The target is a PTS EIIB type-4 domain-containing protein from Bacillota.

Target sequence: MIEVLRVDDRLLHGQVAVSWTRYFKVDVILVANDHLITDKDMQVAFKLATPAGIVLSMKSLQGAVNVINNPKHAARKIMVITKDLNDAKFICENTKGAIKDILLGGLRNGEEKKQIDMNSYMSDQDIQVMDELEKKEYHIYMQSVPTSKKLSTKDIRNAFNK

Starting minibinder sequence: MKKTEKEYKEYLKEFYEKFQKGRFKAFLDNAEAFKELLVIAFYNYFGLPYGTKEEQKKLIEEILK

All structures here are computed, and every effect on binding is a prediction drawn from them, not a measurement.

## N44D

N44D changes a residue in binder helix 2 that hydrogen-bonds to the backbone of target L48, A49 and T50. The mutant scores below the parent sequence and is dropped. Its position on the target is uncertain. Aspartate has no amide to donate hydrogen bonds, so it probably cannot satisfy the backbone carbonyls there.

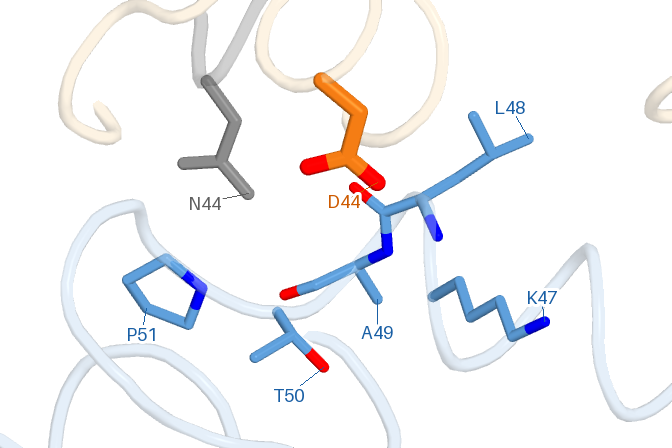
N44D laid onto the parent pose near target L48, A49 and T50, with the old side chain gray, the new one orange and target residues blue. These views use one predicted model apiece and draw its polar contacts as dashes; the text counts only contacts that most of the models share.

## R23K, I40V and A41L

Binder loop residue R23 forms a salt bridge with target D39. In helix 2, I40 rests against target V18 and A49, and A41 against target L48. Together, R23K, I40V and A41L are predicted to be harmful and are not adopted. No reliable binding arrangement emerges, and the loss cannot be assigned to any one mutation.

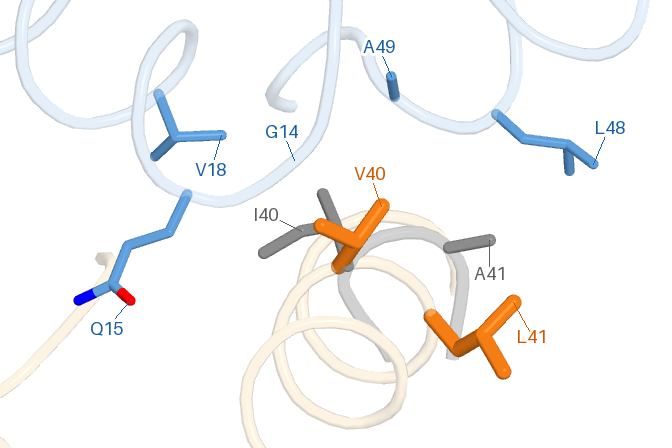
I40V and A41L with target G14, Q15, V18, L48 and A49.

## L12H

In binder helix 1, L12H replaces a leucine that only grazes target L48. The calculation disfavors this mutant and cannot place it with confidence. So marginal a contact does little to explain the loss; leucine may instead support the binder's own fold.

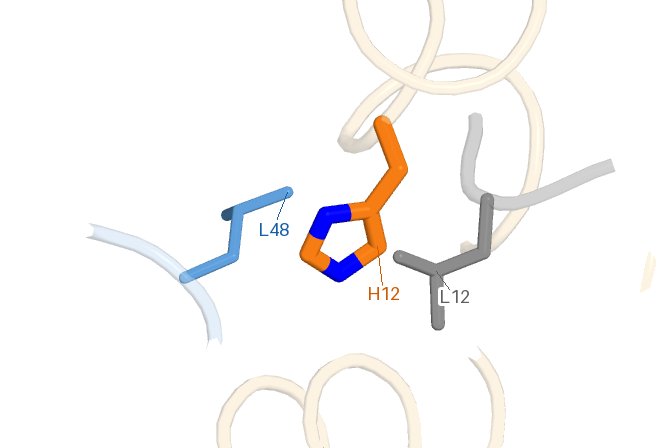
L12H laid onto the parent pose beside target L48.

## Y11W

Y11W enlarges an aromatic residue of binder helix 1 that lies against target L48. The mutant scores about level with the parent sequence, which is retained. Either ring could plausibly cover the leucine, but the mutant's placement is too uncertain to confirm this.

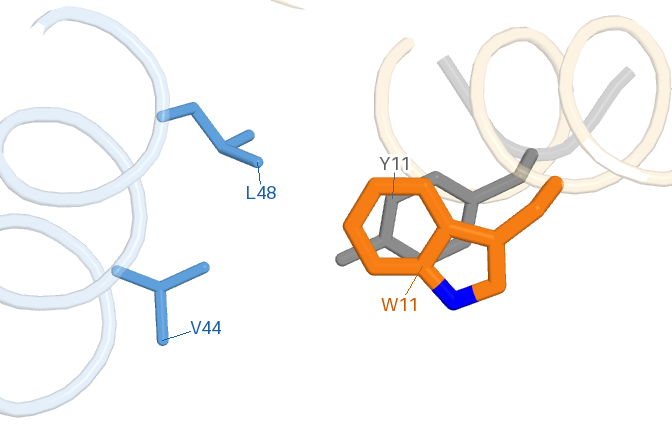
Y11W with target V44 and L48.

## L12E

L12E puts an acid in place of the binder leucine at the edge of target L48. It is inferior by the score, and its contacts are unresolved. With both histidine and glutamate disfavored, this position appears to prefer a hydrophobic side chain.

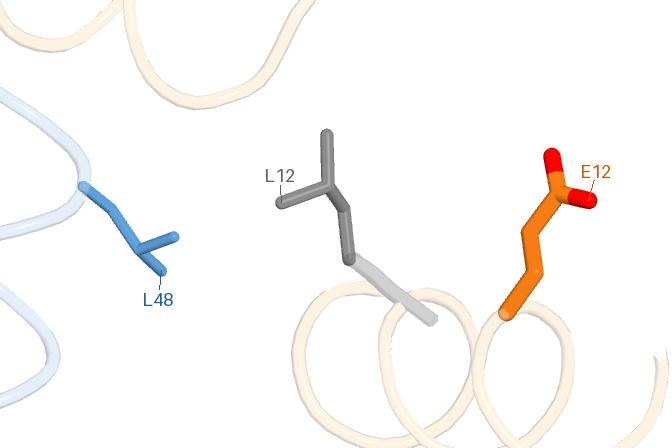
L12E laid onto the parent pose beside target L48.

## E36Q

E36Q removes the charge from a residue in binder helix 2 that lightly contacts target G14 and Q15. The mutation is predicted to be harmful, so glutamate stays. The model gives no dependable pose. The carboxylate may suit backbone amides in this stretch of the target, although the parent's faint contacts do not establish that.

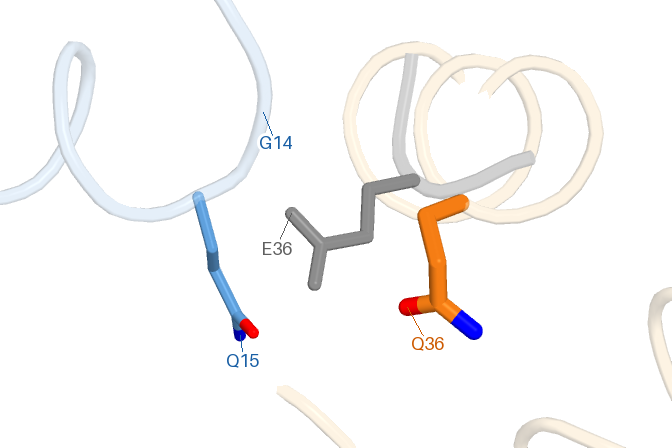
E36Q with target G14 and Q15.

## A41H

A41H introduces a ring into binder helix 2 where alanine meets target L48. This mutant scores below the parent sequence and is set aside. Its binding geometry is uncertain, but a rigid, polar imidazole is probably a poor partner for the nonpolar surface around that leucine.

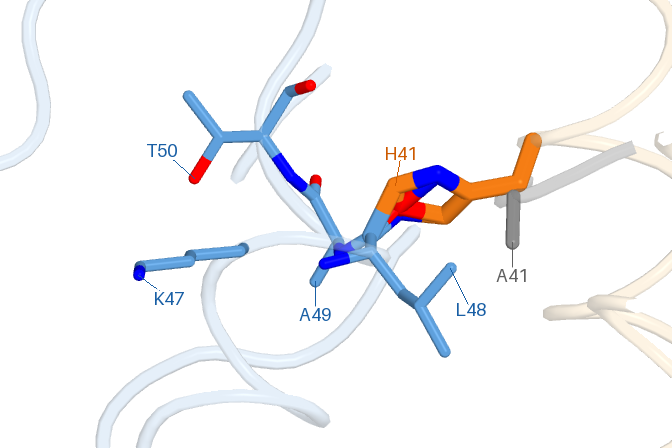
A41H with target K47, L48, A49 and T50.

## R23K

On its own, R23K keeps the positive charge of the binder loop residue that pairs with target D39. The calculation favors it, and the mutant becomes the parent sequence. The binder shifts, leaving K23 just brushing target D41. Binder F24 gains contact with target D41 and binder F27 with target H13, while binder N44 loses its hydrogen bond to the target A49 backbone.

The benefit probably comes from the reseated loop more than from lysine's own contact. It also suggests that the earlier triple mutant suffered from including I40V, A41L or both.

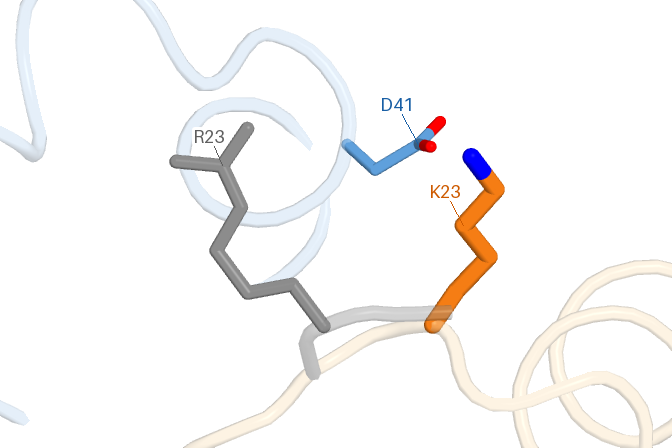
R23K near target D41, with the previous binder laid onto the new pose.

## K23H, A41F and Y50A

This mutant combines K23H, at the fringe of target D41, with A41F, facing target L48, and Y50A, at a binder loop residue that covers target V18. It scores far below the parent sequence and is discarded. No trustworthy pose is found. Uncovering the valine or forcing a rigid ring into the interface could each be costly, but the three mutations are not separated.

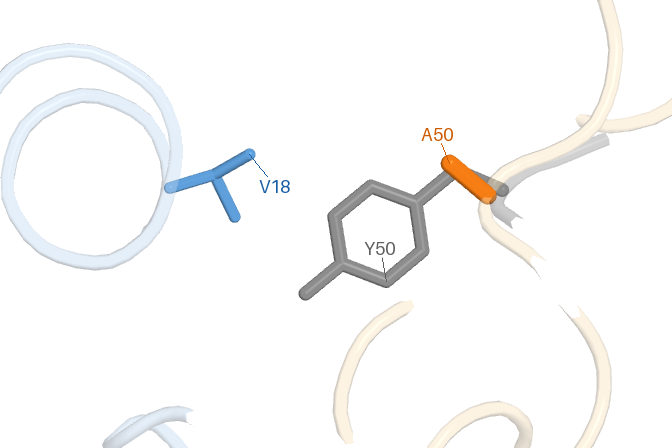
Y50A laid onto the parent pose beside target V18.

## F42Y

F42Y adds a hydroxyl to a residue in binder helix 2 with no consistent target contact. It is predicted to be harmless but offers no advantage, and is not kept. Tyrosine also makes no lasting contact. Elsewhere, binder F15 gains packing against target A45 and binder Q56 a hydrogen bond to target Q15, while binder D29 loses its salt bridge to target R10. These changes may offset one another.

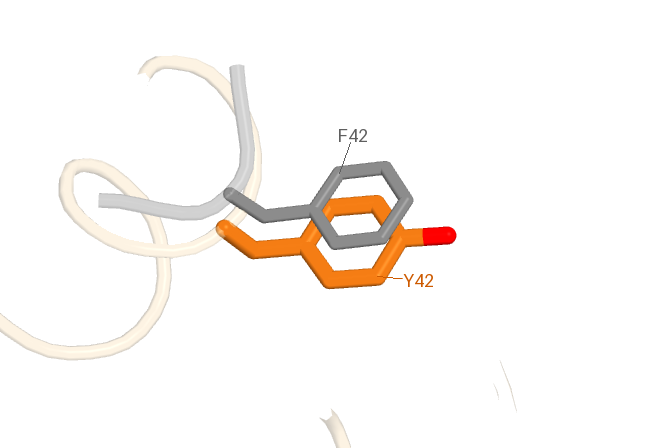
F42Y, with no target residue near enough to be drawn.

## Q20E, A26I and L28Q

Q20E lies in binder helix 1, and A26I and L28Q in the following loop. Of the original residues, only A26 engages the target steadily, through a backbone hydrogen bond to target R10. The mutant is far superior by the score, and all three mutations enter the parent sequence.

I26 packs against target D9, R10 and L11 and makes a backbone hydrogen bond to target R108, whereas E20 and Q28 have no stable target partners. Binder K23 gains a salt bridge to target D41, and binder F27 and L37 gain contacts with target R10 and F46, respectively. Isoleucine plausibly anchors the loop, though this mutant does not isolate its contribution.

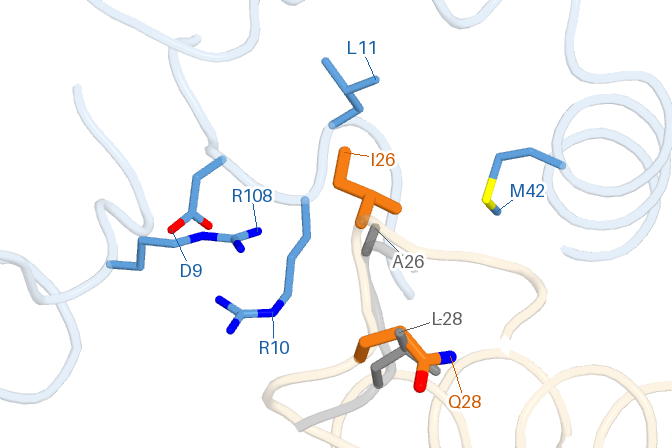
A26I and L28Q with target D9, R10, L11, M42 and R108.

## F24Y, I26M and F27W

F24Y, I26M and F27W all alter the binder loop. F24 contacts target D41, M42 and A45; I26 contacts target D9, R10, L11 and R108; and F27 sits among target R10, H13, M42 and F46. The combination is strongly disfavored by the calculation and is dropped.

Y24 loses target A45, M26 keeps only target L11, and W27 loses target H13. Binder K18 gains packing against target D41, but the salt bridges from binder K23 and D29 to target D41 and R10 disappear. The loop seems to depend on a close match of shapes, though each mutation's share is unknown.

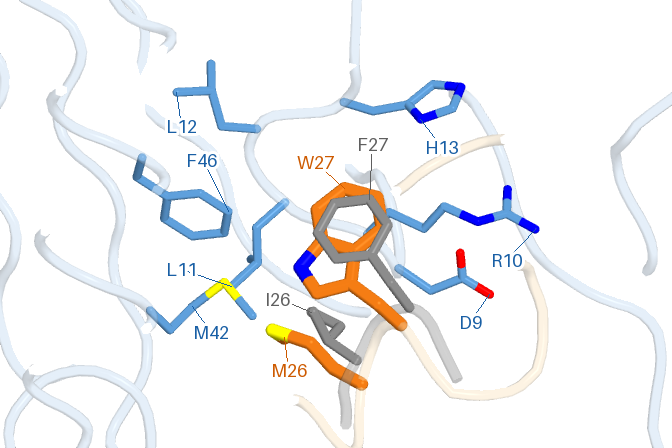
F27W and I26M with target D9, R10, L11, H13, M42 and F46.

## I26T

I26T places a smaller, polar side chain where the binder's isoleucine meets target D9, R10 and L11 and bonds through its backbone to target R108. The mutation is predicted to be very harmful, and isoleucine is retained. T26 holds no persistent target contact. Binder K23 also loses its salt bridge to target D41, and binder F24 loses target M42 and A45. Since threonine is branched like isoleucine, nonpolar bulk is probably what keeps the surrounding loop seated.

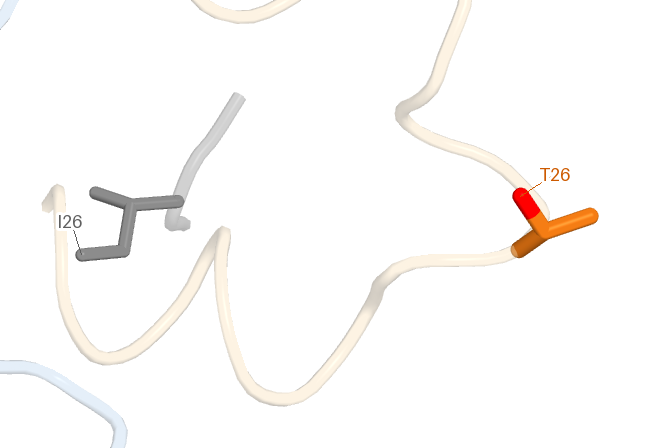
I26T, with the previous binder laid onto the new pose and no target residue close enough to draw.

## A41M

A41M lengthens the side chain in binder helix 2 that touches target L48. The mutant scores above the parent sequence and replaces it. M41 spans target A45, L48 and A49. Binder L37 gives up target A45 and F46, while binder Q56 gains a hydrogen bond to target Q15. Flexible, unbranched methionine probably conforms to this nonpolar helix face better than histidine does. Leucine and phenylalanine appeared here only alongside other mutations, so their fit remains unclear.

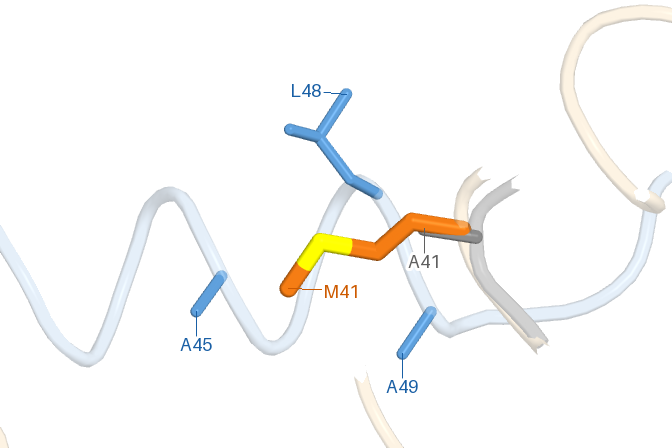
A41M with target A45, L48 and A49.

## Y8W

Y8W enlarges a residue in binder helix 1 that scarcely reaches target L48. By the score, the mutant is inferior, and tyrosine stays. W8 does pack against that leucine, so the contacts do not explain the loss.

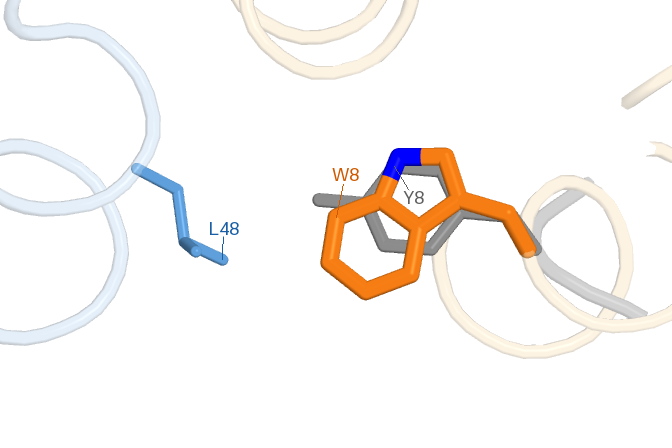
Y8W beside target L48.

## F27Y

F27Y adds a hydroxyl to the binder loop ring lodged among target R10, H13, M42 and F46. The calculation disfavors the mutation, and it is not kept. Y27 hydrogen-bonds to the backbone of target R10 and L12 and still packs against target R10, M42 and F46, but no longer H13. The new bonds may not repay the lost packing and the cost of stripping water from the hydroxyl.

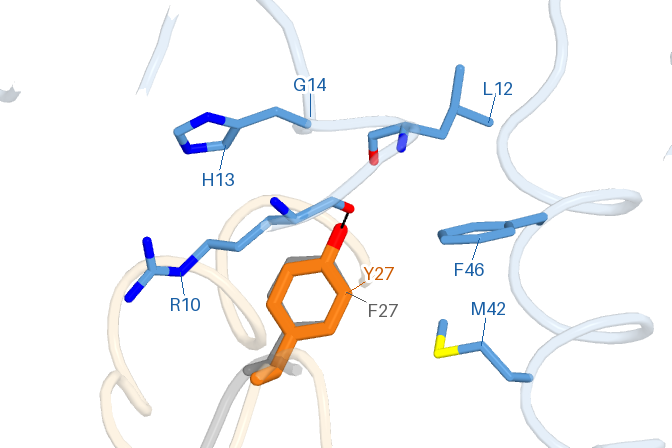
F27Y with target R10, L12, H13, M42 and F46.

## I26K, E36G and I40L

In the parent sequence, I26 now contacts target R10, L11 and M42, with a backbone hydrogen bond to target R108. Binder E36 lies against target G14 and bonds to the target Q15 backbone, while binder I40 touches target G14, Q15, V18 and A49. Combining I26K, E36G and I40L gives a mutant that scores far below the parent sequence and cannot be positioned reliably. Charge at the loop anchor, a helix loosened by glycine and altered branching could all contribute.

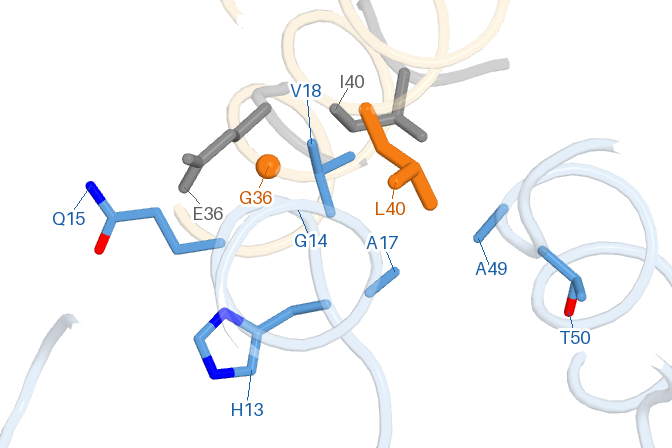
I40L and E36G with target G14, Q15, V18 and A49.

## F24Y

F24Y alone modifies the binder loop ring that rests on target D41, M42 and A45. It is predicted to be harmful, leaving the parent sequence unchanged. Y24 keeps target D41 and M42 but loses A45, as it did in the triple loop mutant. The hydroxyl probably keeps the ring from settling against that small nonpolar residue.

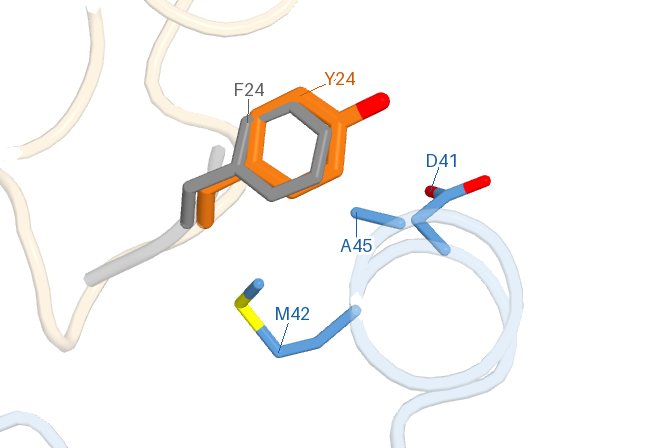
F24Y with target D41, M42 and A45.

## The final design and what the predictions favor

The best design is the A41M mutant, which also carries Q20E, R23K, A26I and L28Q. It scores far above the starting sequence, and its interface is modeled with confidence.

Final sequence: MKKTEKEYKEYLKEFYEKFEKGKFKIFQDNAEAFKELLVIMFYNYFGLPYGTKEEQKKLIEEILK

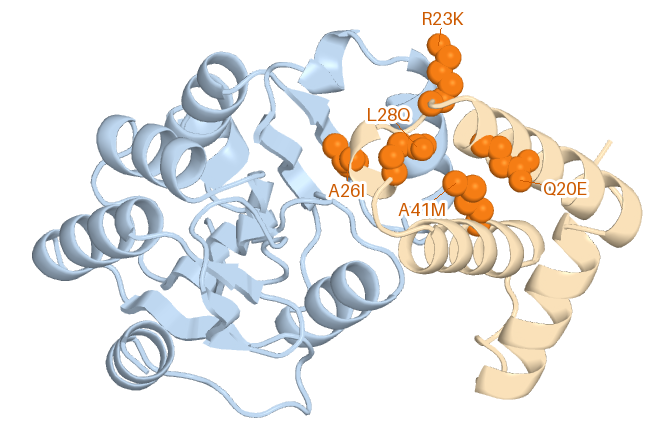
The final complex, with the target pale blue, the binder pale orange and side chains that differ from the start as orange spheres.

The predictions favor a binder that covers the nonpolar face formed by target V44, A45, L48 and A49. Binder Y11, F15, L37 and M41 share this task, with flexible methionine preferred to alanine or histidine at position 41. Beside them, binder N44 offers an amide to the target backbone, and binder I40 and Y50 cover target Q15 and V18.

The predictions also favor a closely fitted hydrophobic loop, with isoleucine at binder position 26 and phenylalanines at 24 and 27, against the surface around target R10, L11, M42 and F46. Complementary polar groups border it in the model: binder K18 and K23 pair with target D41, and binder D29 with target R10 and R108, while binder E36 and Q56 hydrogen-bond to target Q15.

By the same calculations, a binder should avoid a small polar residue at position 26, hydroxyls on the rings at 24 and 27, an acid at 44, glutamine in place of the acid at 36, and polar replacements at 12. An added contact is not enough in itself, as Y8W and F27Y show; this target appears to reward nonpolar side chains that fit its surface while preserving the polar pairings around them.